# A nanobody interface on a glyoxalase-like domain

The target was a bacterial glyoxalase-like domain protein: MQTHYLEIVTPDVDATCSALERIHGTTFSDPQMELGDARIAEMSDGGTIGVRAPMHSAEEAVARPYVLVEDIDAAVEAAREAGGEIALPPMEIPGRGKCAIYLLGGNQFGLWQTLP

The starting binder was a 125-residue nanobody: EVQLVESGGGLVQPGGSLRLSCAASGVTSSNSIMGWFRQAPGKGREFVATHSRISGSGRTNYADSVKGRFTISRDNAGNSVYLQMNSLRAEDTAVYYCLFSPALVESLAFAFGYWGQGTQVTVSS

Co-folded model of the target and the binder:
Amino acid sequence: MQTHYLEIVTPDVDATCSALERIHGTTFSDPQMELGDARIAEMSDGGTIGVRAPMHSAEEAVARPYVLVEDIDAAVEAAREAGGEIALPPMEIPGRGKCAIYLLGGNQFGLWQTLP
Amino acid sequence: EVQLVESGGGLVQPGGSLRLSCAASGVTSSNSIMGWFRQAPGKGREFVATHSRISGSGRTNYADSVKGRFTISRDNAGNSVYLQMNSLRAEDTAVYYCLFSPALVESLAFAFGYWGQGTQVTVSS
Repeated sequence: MQTHYLEIVTPDVDATCSALERIHGTTFSDPQMELGDARIAEMSDGGTIGVRAPMHSAEEAVARPYVLVEDIDAAVEAAREAGGEIALPPMEIPGRGKCAIYLLGGNQFGLWQTLP
Repeated sequence: EVQLVESGGGLVQPGGSLRLSCAASGVTSSNSIMGWFRQAPGKGREFVATHSRISGSGRTNYADSVKGRFTISRDNAGNSVYLQMNSLRAEDTAVYYCLFSPALVESLAFAFGYWGQGTQVTVSS
């Protein structure tokens, strides 16, 4: 099991990025348009962390991990069978593959299938 | 593959009316959220209205600034959304963008959605 993307949604993007840079000794990029203007940094074992603002006042601050999967349609069915509630069915992210979101145990979990 | 085509924008006097249309293609529409955002000159993109079909019968939400003046509706197939704009004011001048989202919760719809190219609405005396 490998985290492909860790998405941090926060109203305080630059402050959060600055804090994480100081805590972990990393550097966040300029905003990445295809990731909702997230600023990103690479994690040491191949994943990416992104920090972005909410897109609407109803979008709550969250830390959402996206686990890498080979077949996102099968993974969504497995999540549903395990008692997960699907919040976002598989959706294309331009240039980056597909993602999905399910709710389990009061938390948000992501799935990511990269491009072939 | 998902494509959104807006129409119905134009120039209108204060107090007038316009009806915007948005047709979506390449979508499955049974559980989805459609809506409208707008961007005025020198401002960020602002929520206007949504029509959600997640619960089957449809649910609408409006920004306070347009409530009572604007009405969102959706065709029976769910592939098209409309915005009836009445009692237009100069501050309604903006580019209006259509939104389609496959999200099953409204809090995710705006982050995980498809956007049209926009249609210009100008309200001037």

At the site, the nanobody's CDR3 loop lay against a hydrophobic surface formed by target I86 to M91, C99 and I101, and reached a neighbouring target loop at M55 and H56. Numbering is sequential along each chain, without an antibody scheme. All structures and binding effects described here were computed, not measured. Each mutant was compared with the parent sequence, the best design up to that point, and every change refers to the binder.

## The edge strand and target M91

For P102->Y + L104->W, predicted binding was greatly weakened relative to the parent sequence. Binder P102 had rested on target M91, while binder L104 had covered target I86, A87 and P89 and made a backbone hydrogen bond with A87. The mutant could not be placed reliably, so its contacts were unknown. Two large rings may have crowded a close approach between the backbones.

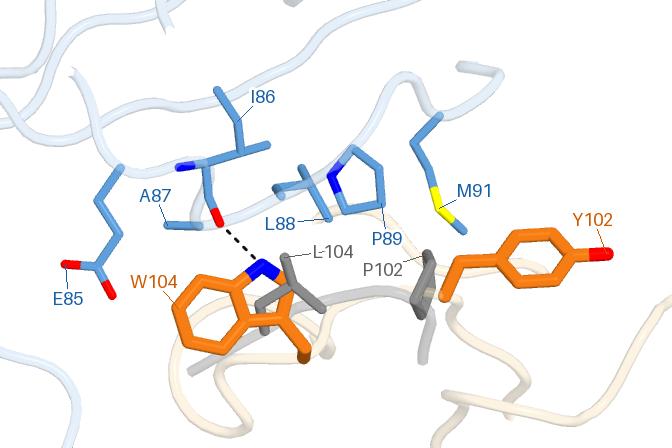
P102->Y + L104->W near target I86, A87, P89 and M91, with old side chains gray, new ones orange and target residues blue. Here and below, any dashes link polar atoms that lie close in one sampled model; a bond that most other predictions lack is treated as absent in the text.

Against the target, P102->L + Y114->D was predicted to perform far worse than the parent sequence. Both original residues had touched target M91, and no dependable model of the replacements emerged. Methionine suits nonpolar rings, so a short, charged aspartate was plausibly a poor neighbour, although losing the rigid proline could also have mattered.

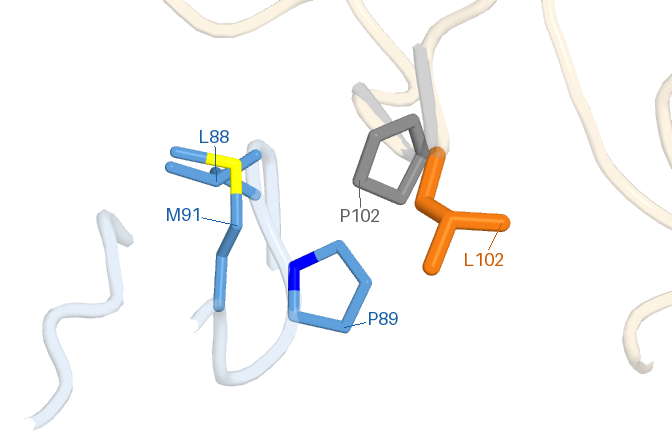
P102->L beside target L88, P89 and M91.

With L104->V + G113->L + Y114->F, computed binding moved sharply downward. The changes shortened the side chain facing target I86, A87 and P89, added bulk at a glycine that had grazed target M91, and removed the tyrosine's hydroxyl. The binding arrangement became uncertain, and no single change could be blamed.

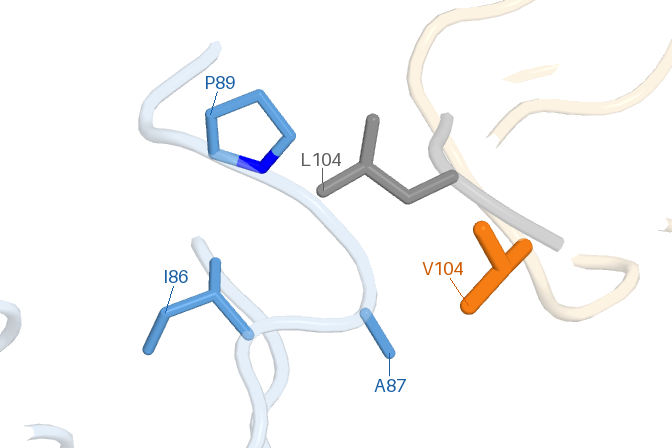
L104->V beside target I86, A87 and P89.

P102->A + S107->N + Y114->F weakened predicted binding. Binder S107 had only brushed target A58 and E59, whereas the other two residues had leaned on target M91. Trimming those firmer contacts may have cost more, but there was no trustworthy structure to confirm it.

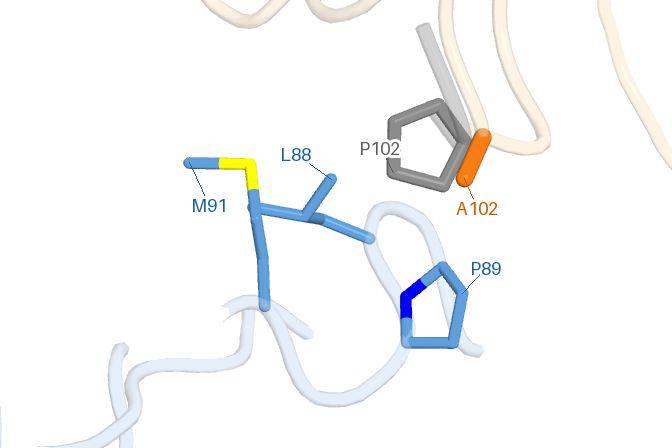
P102->A near target L88, P89 and M91.

## The hydrophobic pocket

The F112->T mutant was expected to perform worse than the parent sequence. The binder's phenylalanine had nestled among target L88, M91, C99 and I101, and without it the complex was poorly defined. Small, partly polar threonine probably could not fill this pocket.

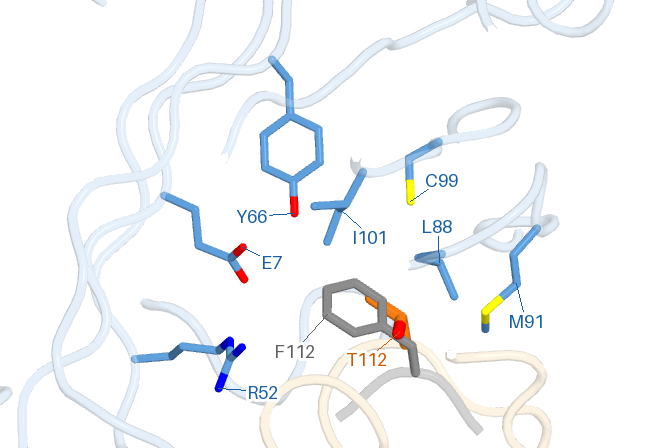
F112->T among target L88, M91, C99 and I101.

F110->Y + F112->W sent predicted binding upward. Binder Y110 lay against target H56, as phenylalanine had. The new tryptophan kept target L88, M91 and C99, reached target L35, Y66, I93 and W112, and formed a hydrogen bond to Y66. Binder Y114 also gained a hydrogen bond to the backbone of target E92.

An indole offers more surface than a phenyl ring, along with an NH donor, which suits a greasy pocket containing a tyrosine hydroxyl. That made tryptophan the likelier contributor, though it was not tested alone. Both changes entered the parent sequence.

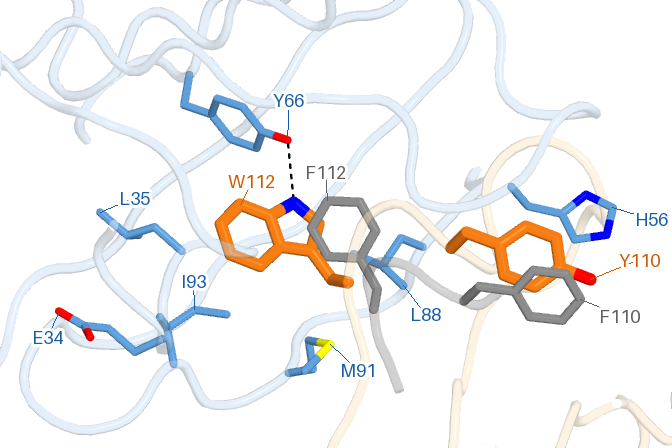
F110->Y + F112->W with target L35, H56, Y66, L88, M91 and I93.

## The rim of the site

Modelled binding improved with S29->F + G58->S + S107->W. Binder S107 had hardly reached target E59, but tryptophan spread across target H56, A58, E59 and Q108. In CDR1, F29 met target P89 where serine had made no lasting contact. Position 58, in CDR2, had no steady partner before or after.

Broad rings can cover even a fairly polar rim, and the added coverage may have outweighed contacts lost by binder F37, F47 and L104. All three changes were carried forward, their separate contributions unresolved.

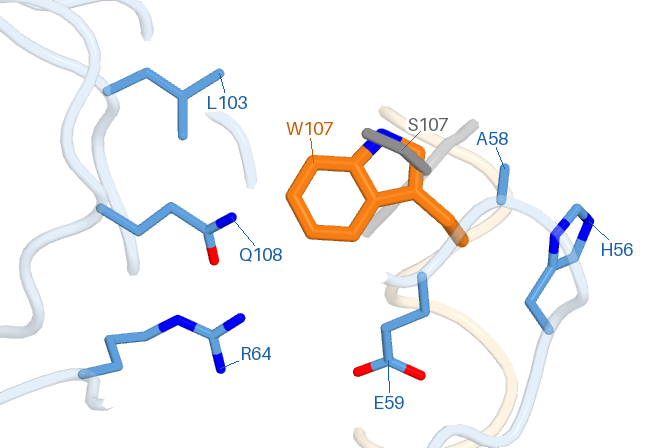
S107->W against target H56, A58, E59 and Q108.

## The pocket and its flanks

L104->I + Y110->K + Y114->S was predicted to fare far worse than the parent sequence. The original residues had engaged target A87, the M55 and H56 pair, and M91 and E92, respectively. No reliable placement was found for the mutant. Serine probably lacked tyrosine's reach, and isoleucine's branch near the backbone may have disturbed the hydrogen bond with target A87.

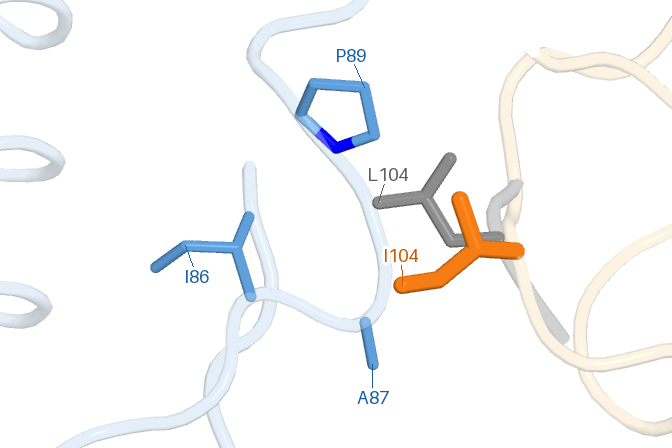
L104->I beside target I86, A87 and P89.

For P102->A + W112->F, the computed direction was steeply downward. Binder A102 gave up target M91 and merely skimmed P89. Phenylalanine touched target L88, M91, C99 and I101, but lost target E7, L35, I93 and W112, as well as the hydrogen bond to Y66. The pocket appeared underfilled, although the proline change may have shared the cost.

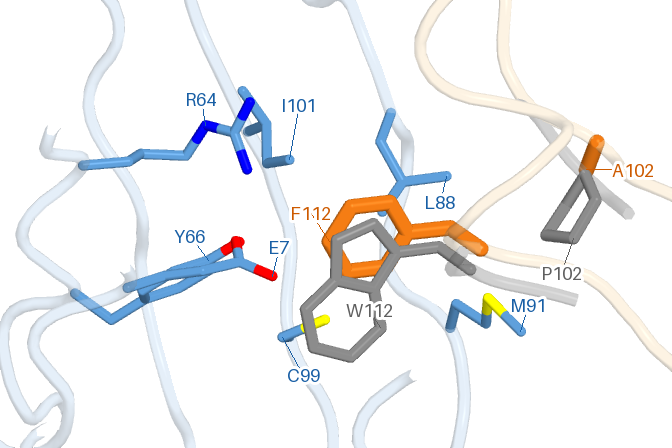
P102->A + W112->F with target Y66, L88, M91, C99 and I101.

## The end of CDR3 and the opposite loop

G113->E + Y114->V greatly weakened predicted binding. Binder G113 had lain lightly against target M91, and binder Y114 had both contacted M91 and hydrogen bonded to the backbone of target E92. The mutant's position was unresolved. Valine offered less surface, and the added glutamate may have been repelled by E92.

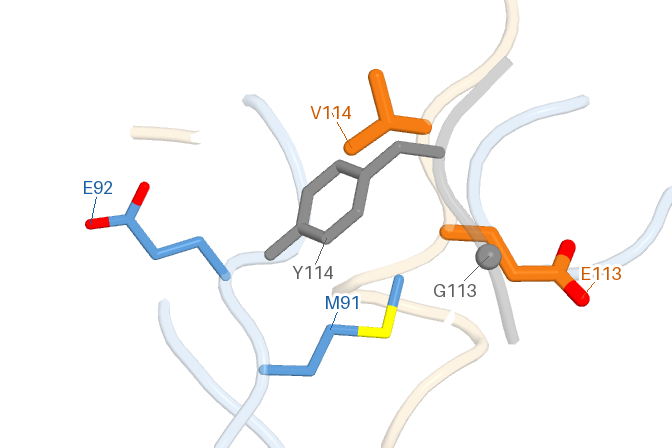
G113->E + Y114->V laid onto the parent sequence's pose, beside target M91 and E92.

F29->L + Y114->R was expected to perform far worse than the parent sequence. It removed the binder's aromatic rings from target P89 and M91, and gave no credible complex. Arginine might in principle pair with target E92, but tyrosine's bond had been to that residue's backbone, so a complementary charge was not necessarily a substitute.

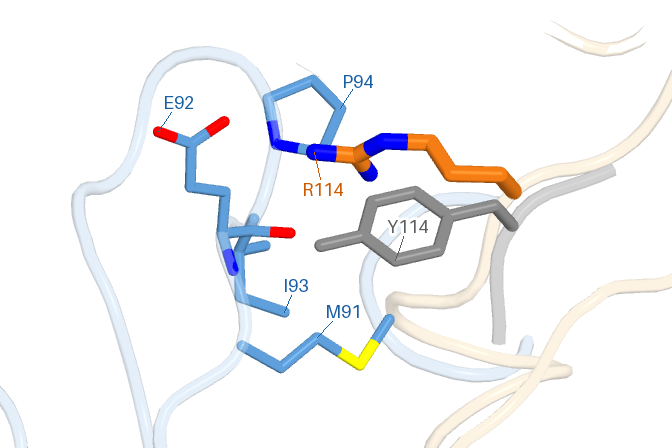
Y114->R laid onto the parent sequence's pose, near target M91, E92, I93 and P94.

Predicted binding fell steeply with Y110->H + Y114->H. Binder H110 retained target M55 and H56 and added a hydrogen bond to E59. Binder H114, however, held no steady contact, and binder W107 lost target H56 and E59. The new bond apparently did not offset these losses, and the smaller, more polar ring seemed unable to replace tyrosine beside target M91.

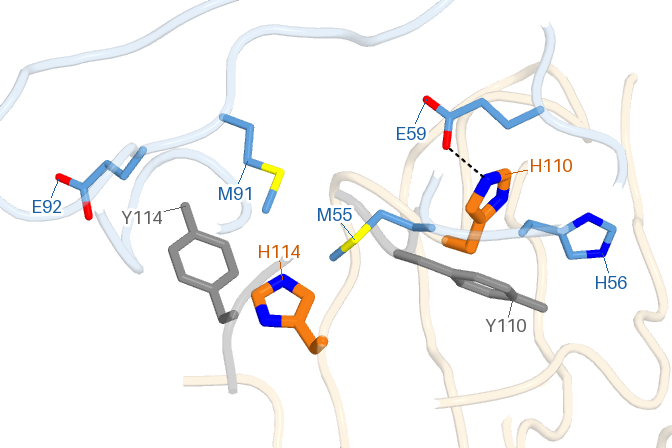
Y110->H + Y114->H with target M55, H56, E59, M91 and E92.

Y110->L + Y114->E left modelled binding much weaker than that of the parent sequence. The tyrosines had covered target M55 and H56 on one side and M91 on the other, and their replacements could not be located with confidence. Glutamate near target M91 and the acidic E92 was a plausible liability, while leucine's effect could not be separated.

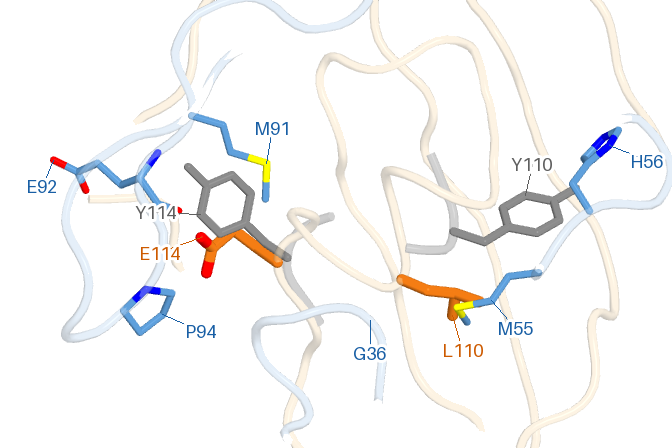
Y110->L + Y114->E laid onto the parent sequence's pose, near target M55, H56, M91 and E92.

## Around target R52, M55 and H56

A111->E + W112->F was predicted to do far worse than the parent sequence. Binder A111 had touched target R52. Glutamate formed salt bridges with target R52 and R64, but also came close to the like charges of target E7 and E59. Phenylalanine again made fewer pocket contacts and no bond to target Y66, and binder W107 lost target H56, A58 and E59. The salt bridges did not compensate, though glutamate's own effect remained unknown.

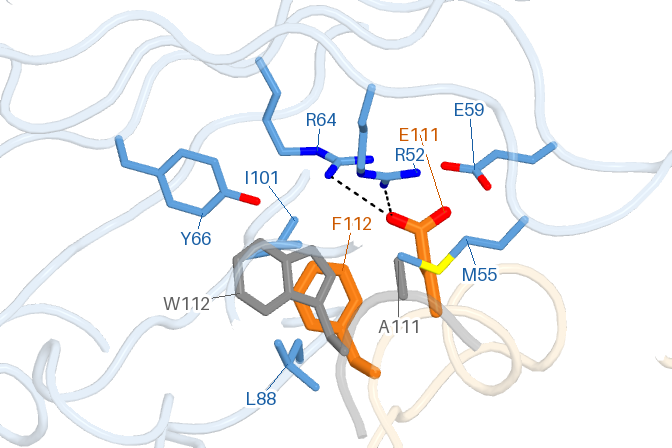
A111->E + W112->F among target R52, E59, R64, Y66, L88 and I101.

With Y110->G, predicted binding moved upward. The binder's tyrosine had rested on target M55 and H56, whereas glycine scarcely reached M55. Meanwhile, binder E106 gained a hydrogen bond to target H56, binder W115 met target M55, and binder L104 recovered target P89, although binder W112 lost target L35.

This lone change showed that the ring was dispensable in the model. Extra room or backbone freedom may have let neighbouring residues settle more favorably, and the glycine was kept.

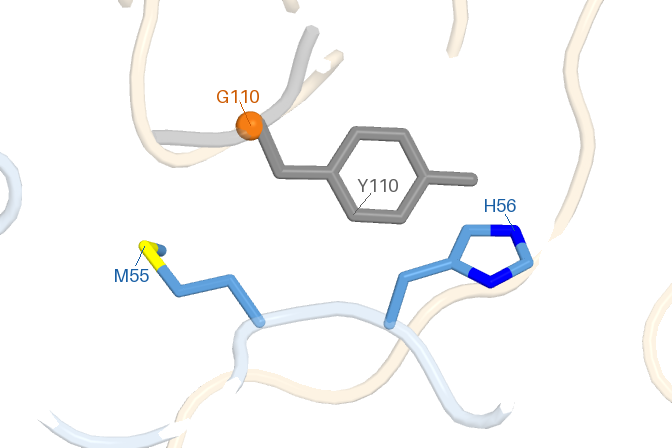
Y110->G beside target M55 and H56.

## The assembled interface

The best design carried S29->F + G58->S + S107->W + F110->G + F112->W. It was predicted to bind far better than the starting nanobody, through a confidently modelled interface.

Its sequence was: EVQLVESGGGLVQPGGSLRLSCAASGVTFSNSIMGWFRQAPGKGREFVATHSRISGSSRTNYADSVKGRFTISRDNAGNSVYLQMNSLRAEDTAVYYCLFSPALVEWLAGAWGYWGQGTQVTVSS

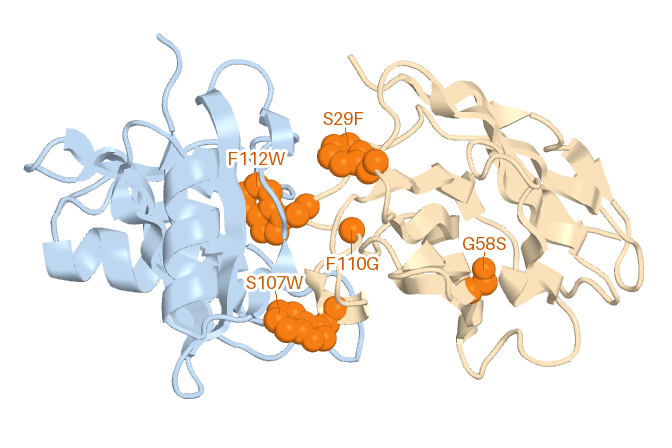
The final complex, with the target pale blue, the binder pale orange and side chains that differ from the start as orange spheres.

The predictions favored an interface carried by CDR3 and anchored by tryptophan at binder position 112, filling the pocket of target L88, I93, C99 and I101 and hydrogen bonding to Y66. They also favored keeping binder P102 and Y114 beside target M91, and binder L104 along the strand at target A87. Every mutant that altered these three lost ground, though none of the changes was tested alone.

At the rim, the preferred combination had tryptophan at binder position 107 over target A58, E59 and Q108, and glycine at 110, with binder E106 engaging target H56. Support for binder F29 and S58 was thinner, since neither held a clear contact in the final model.

The predictions argued against shrinking the pocket residue, replacing binder Y114, or giving up well-fitted aromatic contacts while adding a salt bridge or hydrogen bond elsewhere.